Client: How does this starting minibinder sit on its target, a YcgN family cysteine cluster protein from Gammaproteobacteria?

Target: MRAHEVMRDVRFWEQKALEAMSATEWEQLCDHCGLCCLVRIEDADSGVVYDTNVICRHYDCDNVRCNNYAGRESVAHGCEALTPATVREYDWLPNSCAYRVVMRGEPLPETHPLMGGTVDYSVVAQTFFGIGLVQDADDVDPTCHLIATDAIS

Starting design: QIENVIGQIPVEDDDGERYRVYILDRRRIDDIVTLHVIIRSPDGEVEPATIRYDIKDDELEIKNHKIKFSPNSRFVRLLKRLLSLRVPRRR

The two are predicted to dock like this:
Amino acid sequence: MRAHEVMRDVRFWEQKALEAMSATEWEQLCDHCGLCCLVRIEDADSGVVYDTNVICRHYDCDNVRCNNYAGRESVAHGCEALTPATVREYDWLPNSCAYRVVMRGEPLPETHPLMGGTVDYSVVAQTFFGIGLVQDADDVDPTCHLIATDAIS
Amino acid sequence: QIENVIGQIPVEDDDGERYRVYILDRRRIDDIVTLHVIIRSPDGEVEPATIRYDIKDDELEIKNHKIKFSPNSRFVRLLKRLLSLRVPRRR
């Protein structure tokens, strides 16, 4: 076994369907933008979904990451790891979400870690700069933090 | 600083001016939502108020001493939309 050709420019997100990615590849796509970490409230009678400026207690805007990423689903506060199916289904995901960008066949931005970049700011924190964010906690009632949908985008 | 705030609602008026409704107390009996609030105006002035919304009749009343909002204003329409929530559950 001698020299093995090394492929230097292989970009799995440009070559693989979302459904064909390994778990490691899939998790590398997330740039921790934080927009899916916002609490949403459904009215059980009408089915209407209300947005809030309450963000998951584990999301760290200063460090641009979830502080419990590997265990996020086990905390039982509505966190759902995205799948290829839910990425396609969830039209409330922002256009800038890396999973949505790749789903559309578009290039990742140069700031994305897979492109060798660094994200210096939280997208959710930037989006909510004027409104502000409320970190979720046991004493926070999200129904007291409802916002207009157009205030998000 | 406003103490004992349990929530807040950012609201824009028809001119794009930003208000913030700080909720001190929220109560609902049937289809009547009552908020005791402090309204922060764009200039930074604050005023206590009571907001009462009848979801069934789509009637919203703001009881305060200084601030008047037209019933058709964006401010009132936004509050009506947000206060229409009947049976909340996290999604």

Consultant: Its first strand and helix meet the target's Cys144–Asp150 stretch, while its tail runs along target Arg40–Asp45. All structures and binding effects here are predictions, not experimental findings. Replacements are always in the binder, and the partners they touch belong to the target. Each variant is compared with the template, the best design so far.

Client: Take proline 10 to isoleucine, arginine 18 to valine and proline 88 to phenylalanine. Pro10 touches Ile131 and Ile147, Arg18 grazes Gly130, and Pro88 meets Thr143. Would one expect poorer binding?

Consultant: Yes, weaker binding is predicted. Ile10 gains backbone hydrogen bonds and Phe88 reaches Ile41, but Val18 loses contact and binder Arg20 releases Ile131. Those losses may outweigh the gains.

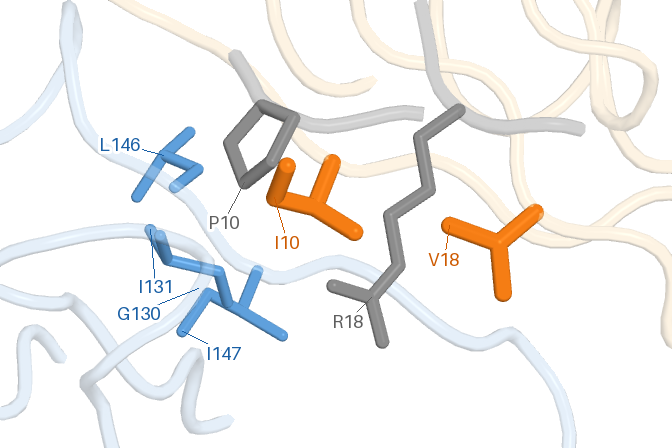
Proline 10 to isoleucine and arginine 18 to valine near target Gly130, Ile131 and Ile147, with old side chains gray, new ones orange and target residues blue. In every panel, a dashed line is a polar contact in that particular model; the description keeps to bonds found in a majority of the models.

Client: Now combine proline 10 to isoleucine with aspartate 14 to proline and leucine 78 to phenylalanine. Asp14 has no steady partner; Leu78 touches Ala148. Is less predicted affinity retained?

Consultant: No, it is predicted to hold more, and becomes the template. Ile10 has the backbone NH that proline lacks, and pairs with Leu146 and Ala148. Phe78 covers Leu146 through Ala148, while Pro14 grazes Asp150. Strand pairing and nonpolar burial plausibly both help.

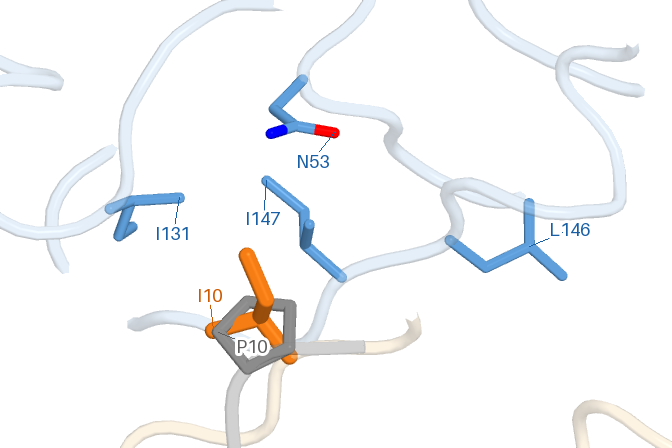
Proline 10 to isoleucine beside target Ile131, Leu146 and Ile147.

Client: Are glutamate 12 to glutamine, proline 14 to aspartate and valine 87 to glycine expected to increase affinity? Glu12 bonds to Ala148 and Thr149, Pro14 skims Asp150, and Val87 holds Asp43 through Asp45.

Consultant: No; a large decrease is expected. Gln12 keeps the Ala148 pairing, but Asp14 and Gly87 make little contact. Glycine's flexibility may loosen the tail.

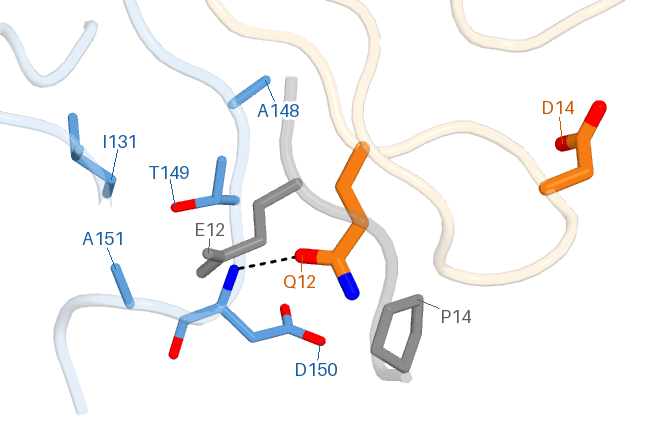
Glutamate 12 to glutamine and proline 14 to aspartate near target Ala148, Thr149 and Asp150.

Client: Do arginine 26 to tyrosine, phenylalanine 78 to leucine and valine 87 to leucine weaken or strengthen predicted binding? Arg26 engages Asp141 and Thr143, Phe78 covers Leu146 through Ala148, and Val87 meets Asp43 through Asp45.

Consultant: They weaken predicted binding. Leu87 keeps valine's contacts, so the likelier causes are Tyr26 losing the salt bridge and Leu78 leaving Leu146 and Ile147.

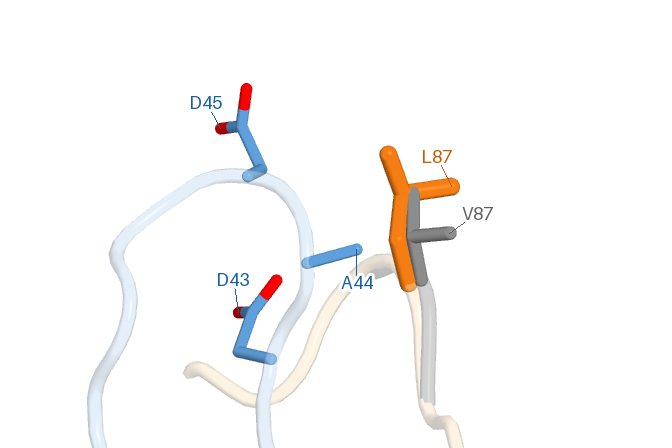
Valine 87 to leucine beside target Asp43, Ala44 and Asp45.

Client: Consider arginine 74 to lysine, serine 84 to tyrosine and leucine 85 to lysine. Arg74 pairs with Asp150, Ser84 brushes Asp43, and Leu85 nestles against Ile41 and Tyr50. Should we expect poorer binding?

Consultant: Yes, far weaker binding is predicted. The binder sits differently: Lys74 loses contact, Tyr84 reaches Ile41, and Lys85 turns to Glu42. A charge probably suits Leu85's nonpolar site poorly.

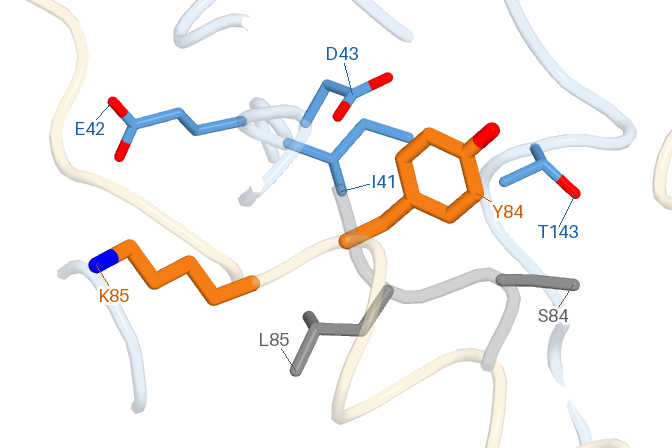
Leucine 85 to lysine and serine 84 to tyrosine near target Ile41, Glu42 and Asp43, with the old binder overlaid on the new pose.

Client: Is less predicted affinity retained with leucine 82 to phenylalanine, leucine 85 to tyrosine and arginine 89 to phenylalanine? Leu82 touches Leu146, Leu85 rests on Ile41 and Tyr50, and Arg89 pairs with Glu42's backbone.

Consultant: Yes, much less is predicted. Phe82 stays on Leu146, but Tyr85 leaves Ile41, and Phe89 moves there, abandoning its backbone pairing. The added rings may distort the tail.

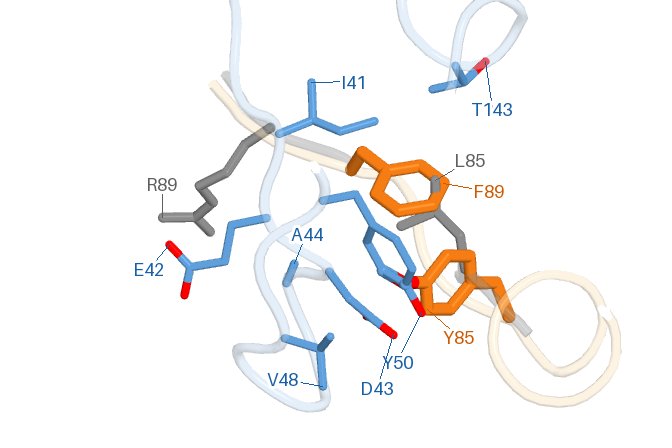
Arginine 89 to phenylalanine and leucine 85 to tyrosine near target Ile41, Glu42 and Tyr50.

Client: Would you expect an increase from leucine 82 to valine, proline 88 to phenylalanine and arginine 90 to isoleucine? Leu82 meets Leu146, Pro88 meets Thr143, and Arg90 engages Asp136 and Pro142.

Consultant: Yes, an increase is expected, and this becomes the template. Val82 keeps Leu146, Phe88 adds Ile41, and Ile90 settles on His77. Binder Arg91 also gains a salt bridge to Glu42. Better tail packing may offset losing Asp136, though no replacement is isolated.

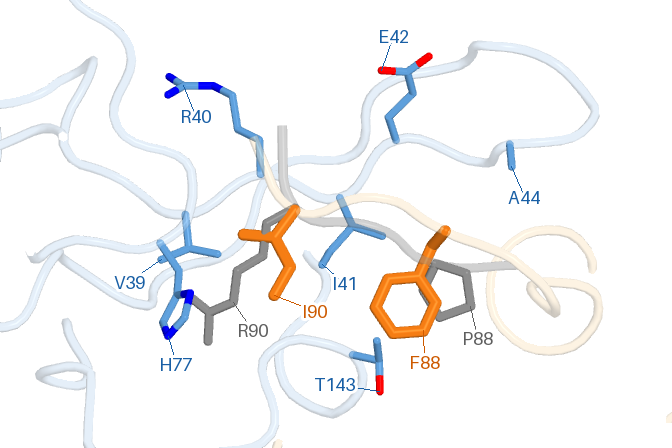
Arginine 90 to isoleucine and proline 88 to phenylalanine near target Ile41, His77 and Thr143.

Client: Which way does predicted binding move with arginine 20 to histidine, arginine 74 to histidine and phenylalanine 88 to serine? Arg20 bonds to Gly130 and Ile131, Arg74 to Asp150, and Phe88 covers Ile41 and Thr143.

Consultant: It weakens greatly in the model. Ser88 bonds to Glu42 but gives up the ring's packing. Both histidines lose arginine's bonds, perhaps for lack of reach and charge.

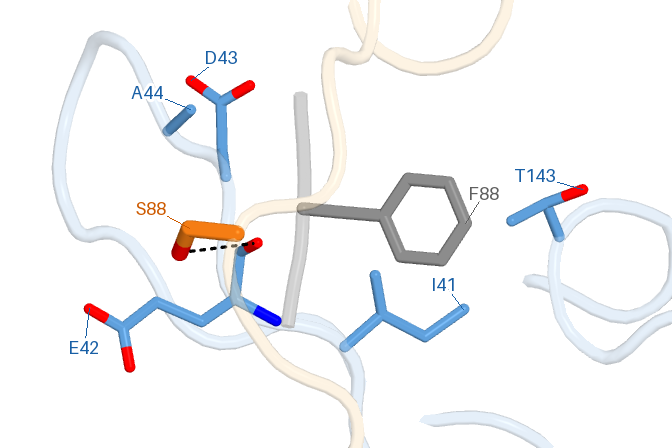
Phenylalanine 88 to serine near target Ile41, Glu42 and Thr143.

Client: Would one expect poorer binding from glutamine 8 to valine, arginine 18 to valine and isoleucine 23 to proline? Gln8 and Ile23 contact Cys144; Arg18 bonds to Gly130.

Consultant: Yes, much weaker binding is expected. Val8 keeps its backbone pairing, but Val18 and Pro23 lose contact. Proline may also disrupt the binder's second strand.

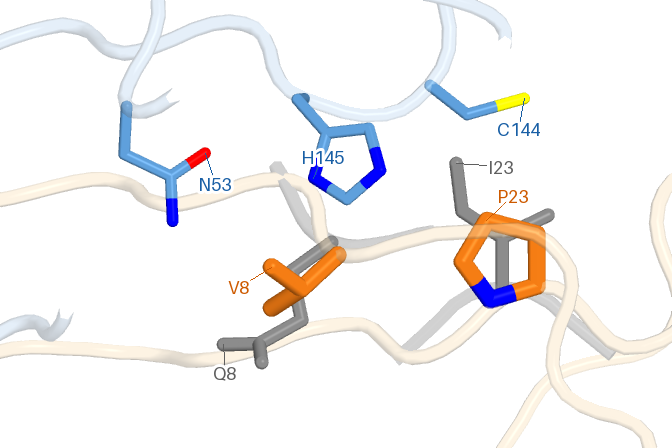
Glutamine 8 to valine and isoleucine 23 to proline near target Cys144 and His145.

Client: Do isoleucine 10 to leucine, phenylalanine 78 to methionine and arginine 86 to histidine leave less predicted affinity? Ile10 lies on Ile131 and Ile147, Phe78 spans Tyr50 and Leu146 through Ala148, and Arg86 has no steady partner.

Consultant: Yes, far less is predicted. All three keep their contact patterns, so these offer little explanation, although elsewhere binder Arg26 loses Asp141.

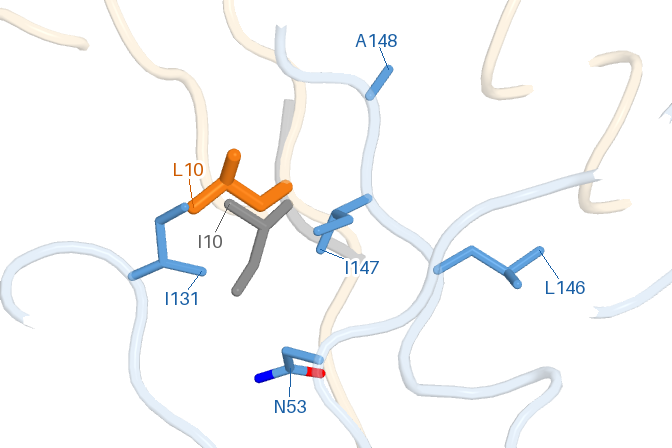
Isoleucine 10 to leucine beside target Ile131, Leu146 and Ile147.

Client: Is an increase expected from isoleucine 10 to proline, phenylalanine 78 to leucine and isoleucine 90 to arginine? Ile10 and Phe78 both contact Leu146 through Ala148; Ile90 touches His77.

Consultant: No; a large decrease is expected. No reliable binding arrangement emerges, so contacts cannot be read. Undoing strand pairing and packing together may be responsible.

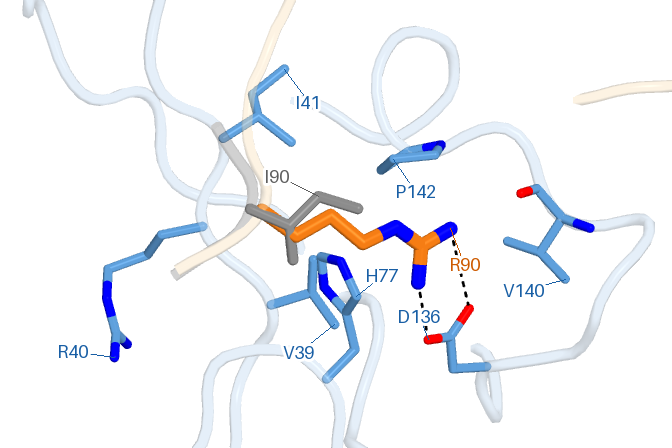
Isoleucine 90 to arginine near target Val39, His77 and Asp136.

Client: Do isoleucine 9 to valine, proline 14 to phenylalanine and arginine 81 to lysine weaken or strengthen predicted binding? Ile9 brushes Cys144 and Leu146, Pro14 brushes Asp150, and Arg81 leans on Tyr50.

Consultant: Neither; predicted binding is about steady, and the template stays. Val9 and Phe14 remain peripheral, and lysine's long chain apparently serves against Tyr50 too.

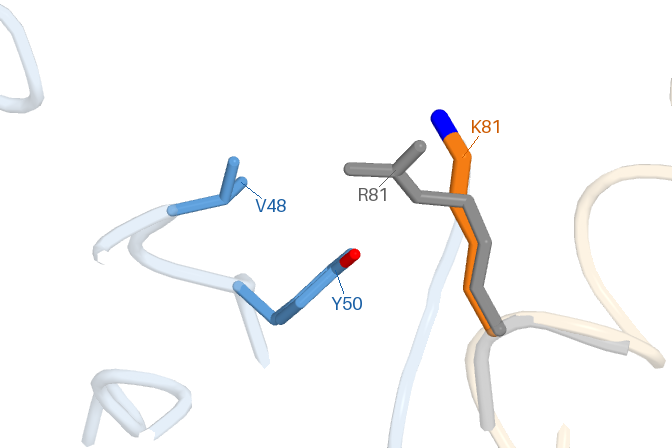
Arginine 81 to lysine beside target Val48 and Tyr50.

Client: Should one expect poorer binding with phenylalanine 78 to valine, arginine 86 to tyrosine and valine 87 to asparagine? Phe78 spans Tyr50 and Leu146 through Ala148, Arg86 is unengaged, and Val87 holds Ala44.

Consultant: Yes, far weaker binding is predicted. Val78 reaches only Ala148, probably leaving the patch underfilled. Tyr86 finds no partner, and Asn87 keeps the backbone bond without the packing.

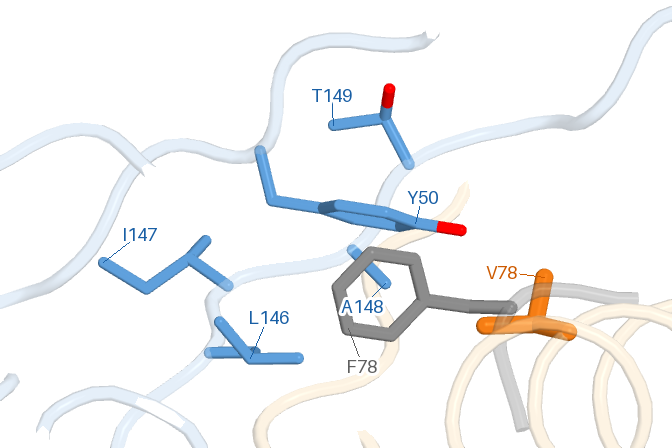
Phenylalanine 78 to valine near target Tyr50, Leu146 and Ala148.

Client: Is less predicted affinity retained with glutamine 8 to histidine, arginine 20 to tyrosine and phenylalanine 78 to tyrosine? Gln8 pairs with Cys144, Arg20 with Gly130 and Ile131, and Phe78 fills the Leu146 patch.

Consultant: Yes, much less is predicted. His8 adds a bond to Asn53, and Tyr78 bonds to Ile147 but leaves Leu146. Tyr20 loses arginine's hydrogen bonds. The new polar contacts apparently cannot compensate.

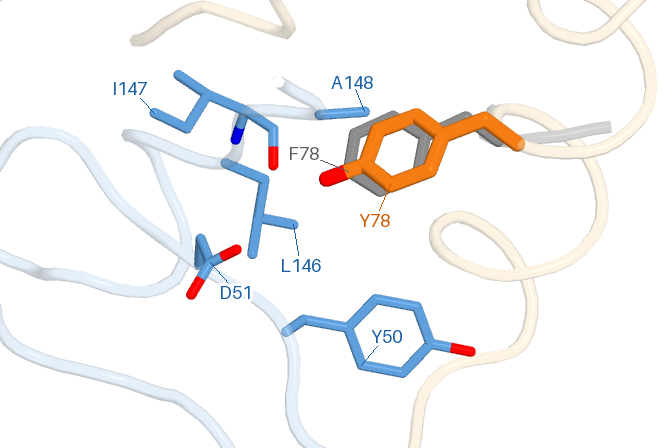
Phenylalanine 78 to tyrosine near target Tyr50, Leu146 and Ile147.

Client: Are isoleucine 10 to methionine, phenylalanine 88 to leucine and arginine 91 to methionine expected to raise affinity? Ile10 meets Ile131 and Ile147, Phe88 meets Ile41 and Thr143, and Arg91 engages Arg40, Glu42 and Glu80.

Consultant: No; little change is expected, so the template stays. Met10 keeps its contacts, and Leu88 shifts to pair with Glu42. Met91 loses the salt bridges but keeps backbone pairing with Arg40, which may matter more.

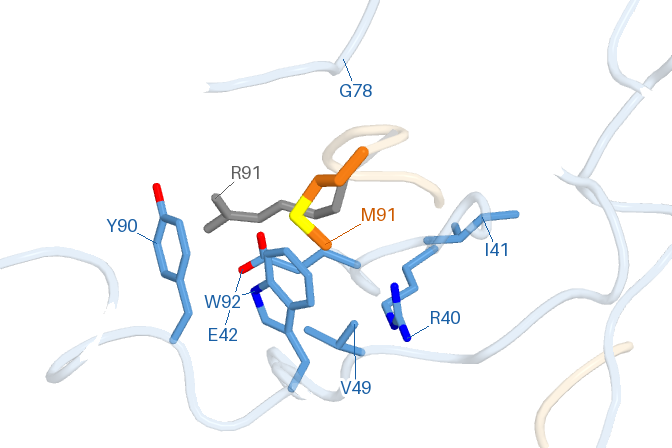
Arginine 91 to methionine near target Arg40, Glu42 and Val49.

Client: Do phenylalanine 78 to leucine, arginine 81 to tyrosine and arginine 91 to histidine weaken or strengthen predicted binding? Phe78 covers the Leu146 patch and shares Tyr50 with Arg81; Arg91 engages Arg40, Glu42 and Glu80.

Consultant: They sharply weaken predicted binding. Leu78 keeps only Ala148, and Tyr81 moves to Ile152. His91 stays paired with Arg40, so lost helix packing seems the likelier cause.

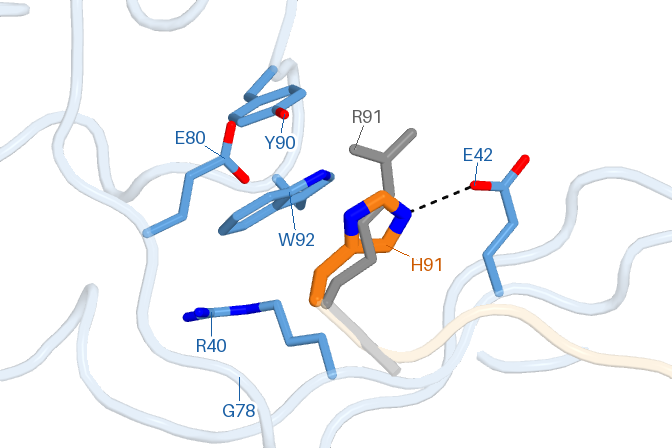
Arginine 91 to histidine near target Arg40, Glu42 and Trp92.

Client: Which design is best overall?

Consultant: The template carrying Ile10, Pro14, Phe78, Val82, Phe88 and Ile90, which is predicted to bind far better than the start.

Final design: QIENVIGQIIVEDPDGERYRVYILDRRRIDDIVTLHVIIRSPDGEVEPATIRYDIKDDELEIKNHKIKFSPNSRFVRFLKRVLSLRVFRIR

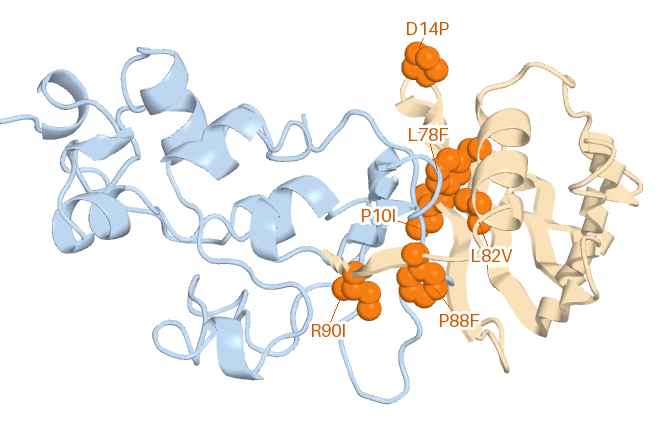
The whole final complex, with the target pale blue, the binder pale orange and side chains that differ from the start as orange spheres.

Client: What does this target want from a binder?

Consultant: Replacements came in groups, so individual roles are inferred. The predictions favor backbone pairing along target Cys144–Ala148 and Arg40–Ala44, with isoleucine or methionine at binder position 10. They favor phenylalanine at 78 against target Tyr50 and Leu146 through Ala148, and nonpolar side chains at 82, 85, 87, 88 and 90. Arginines at 18 and 20 suit the target backbone around Gly130, and those at 26 and 74 suit its Asp141 and Asp150. Binder positions 9, 14, 81 and 91 allow some variation. The predictions argue against proline at 10 or 23, smaller or more polar residues at 78, charge at 85 and glycine at 87.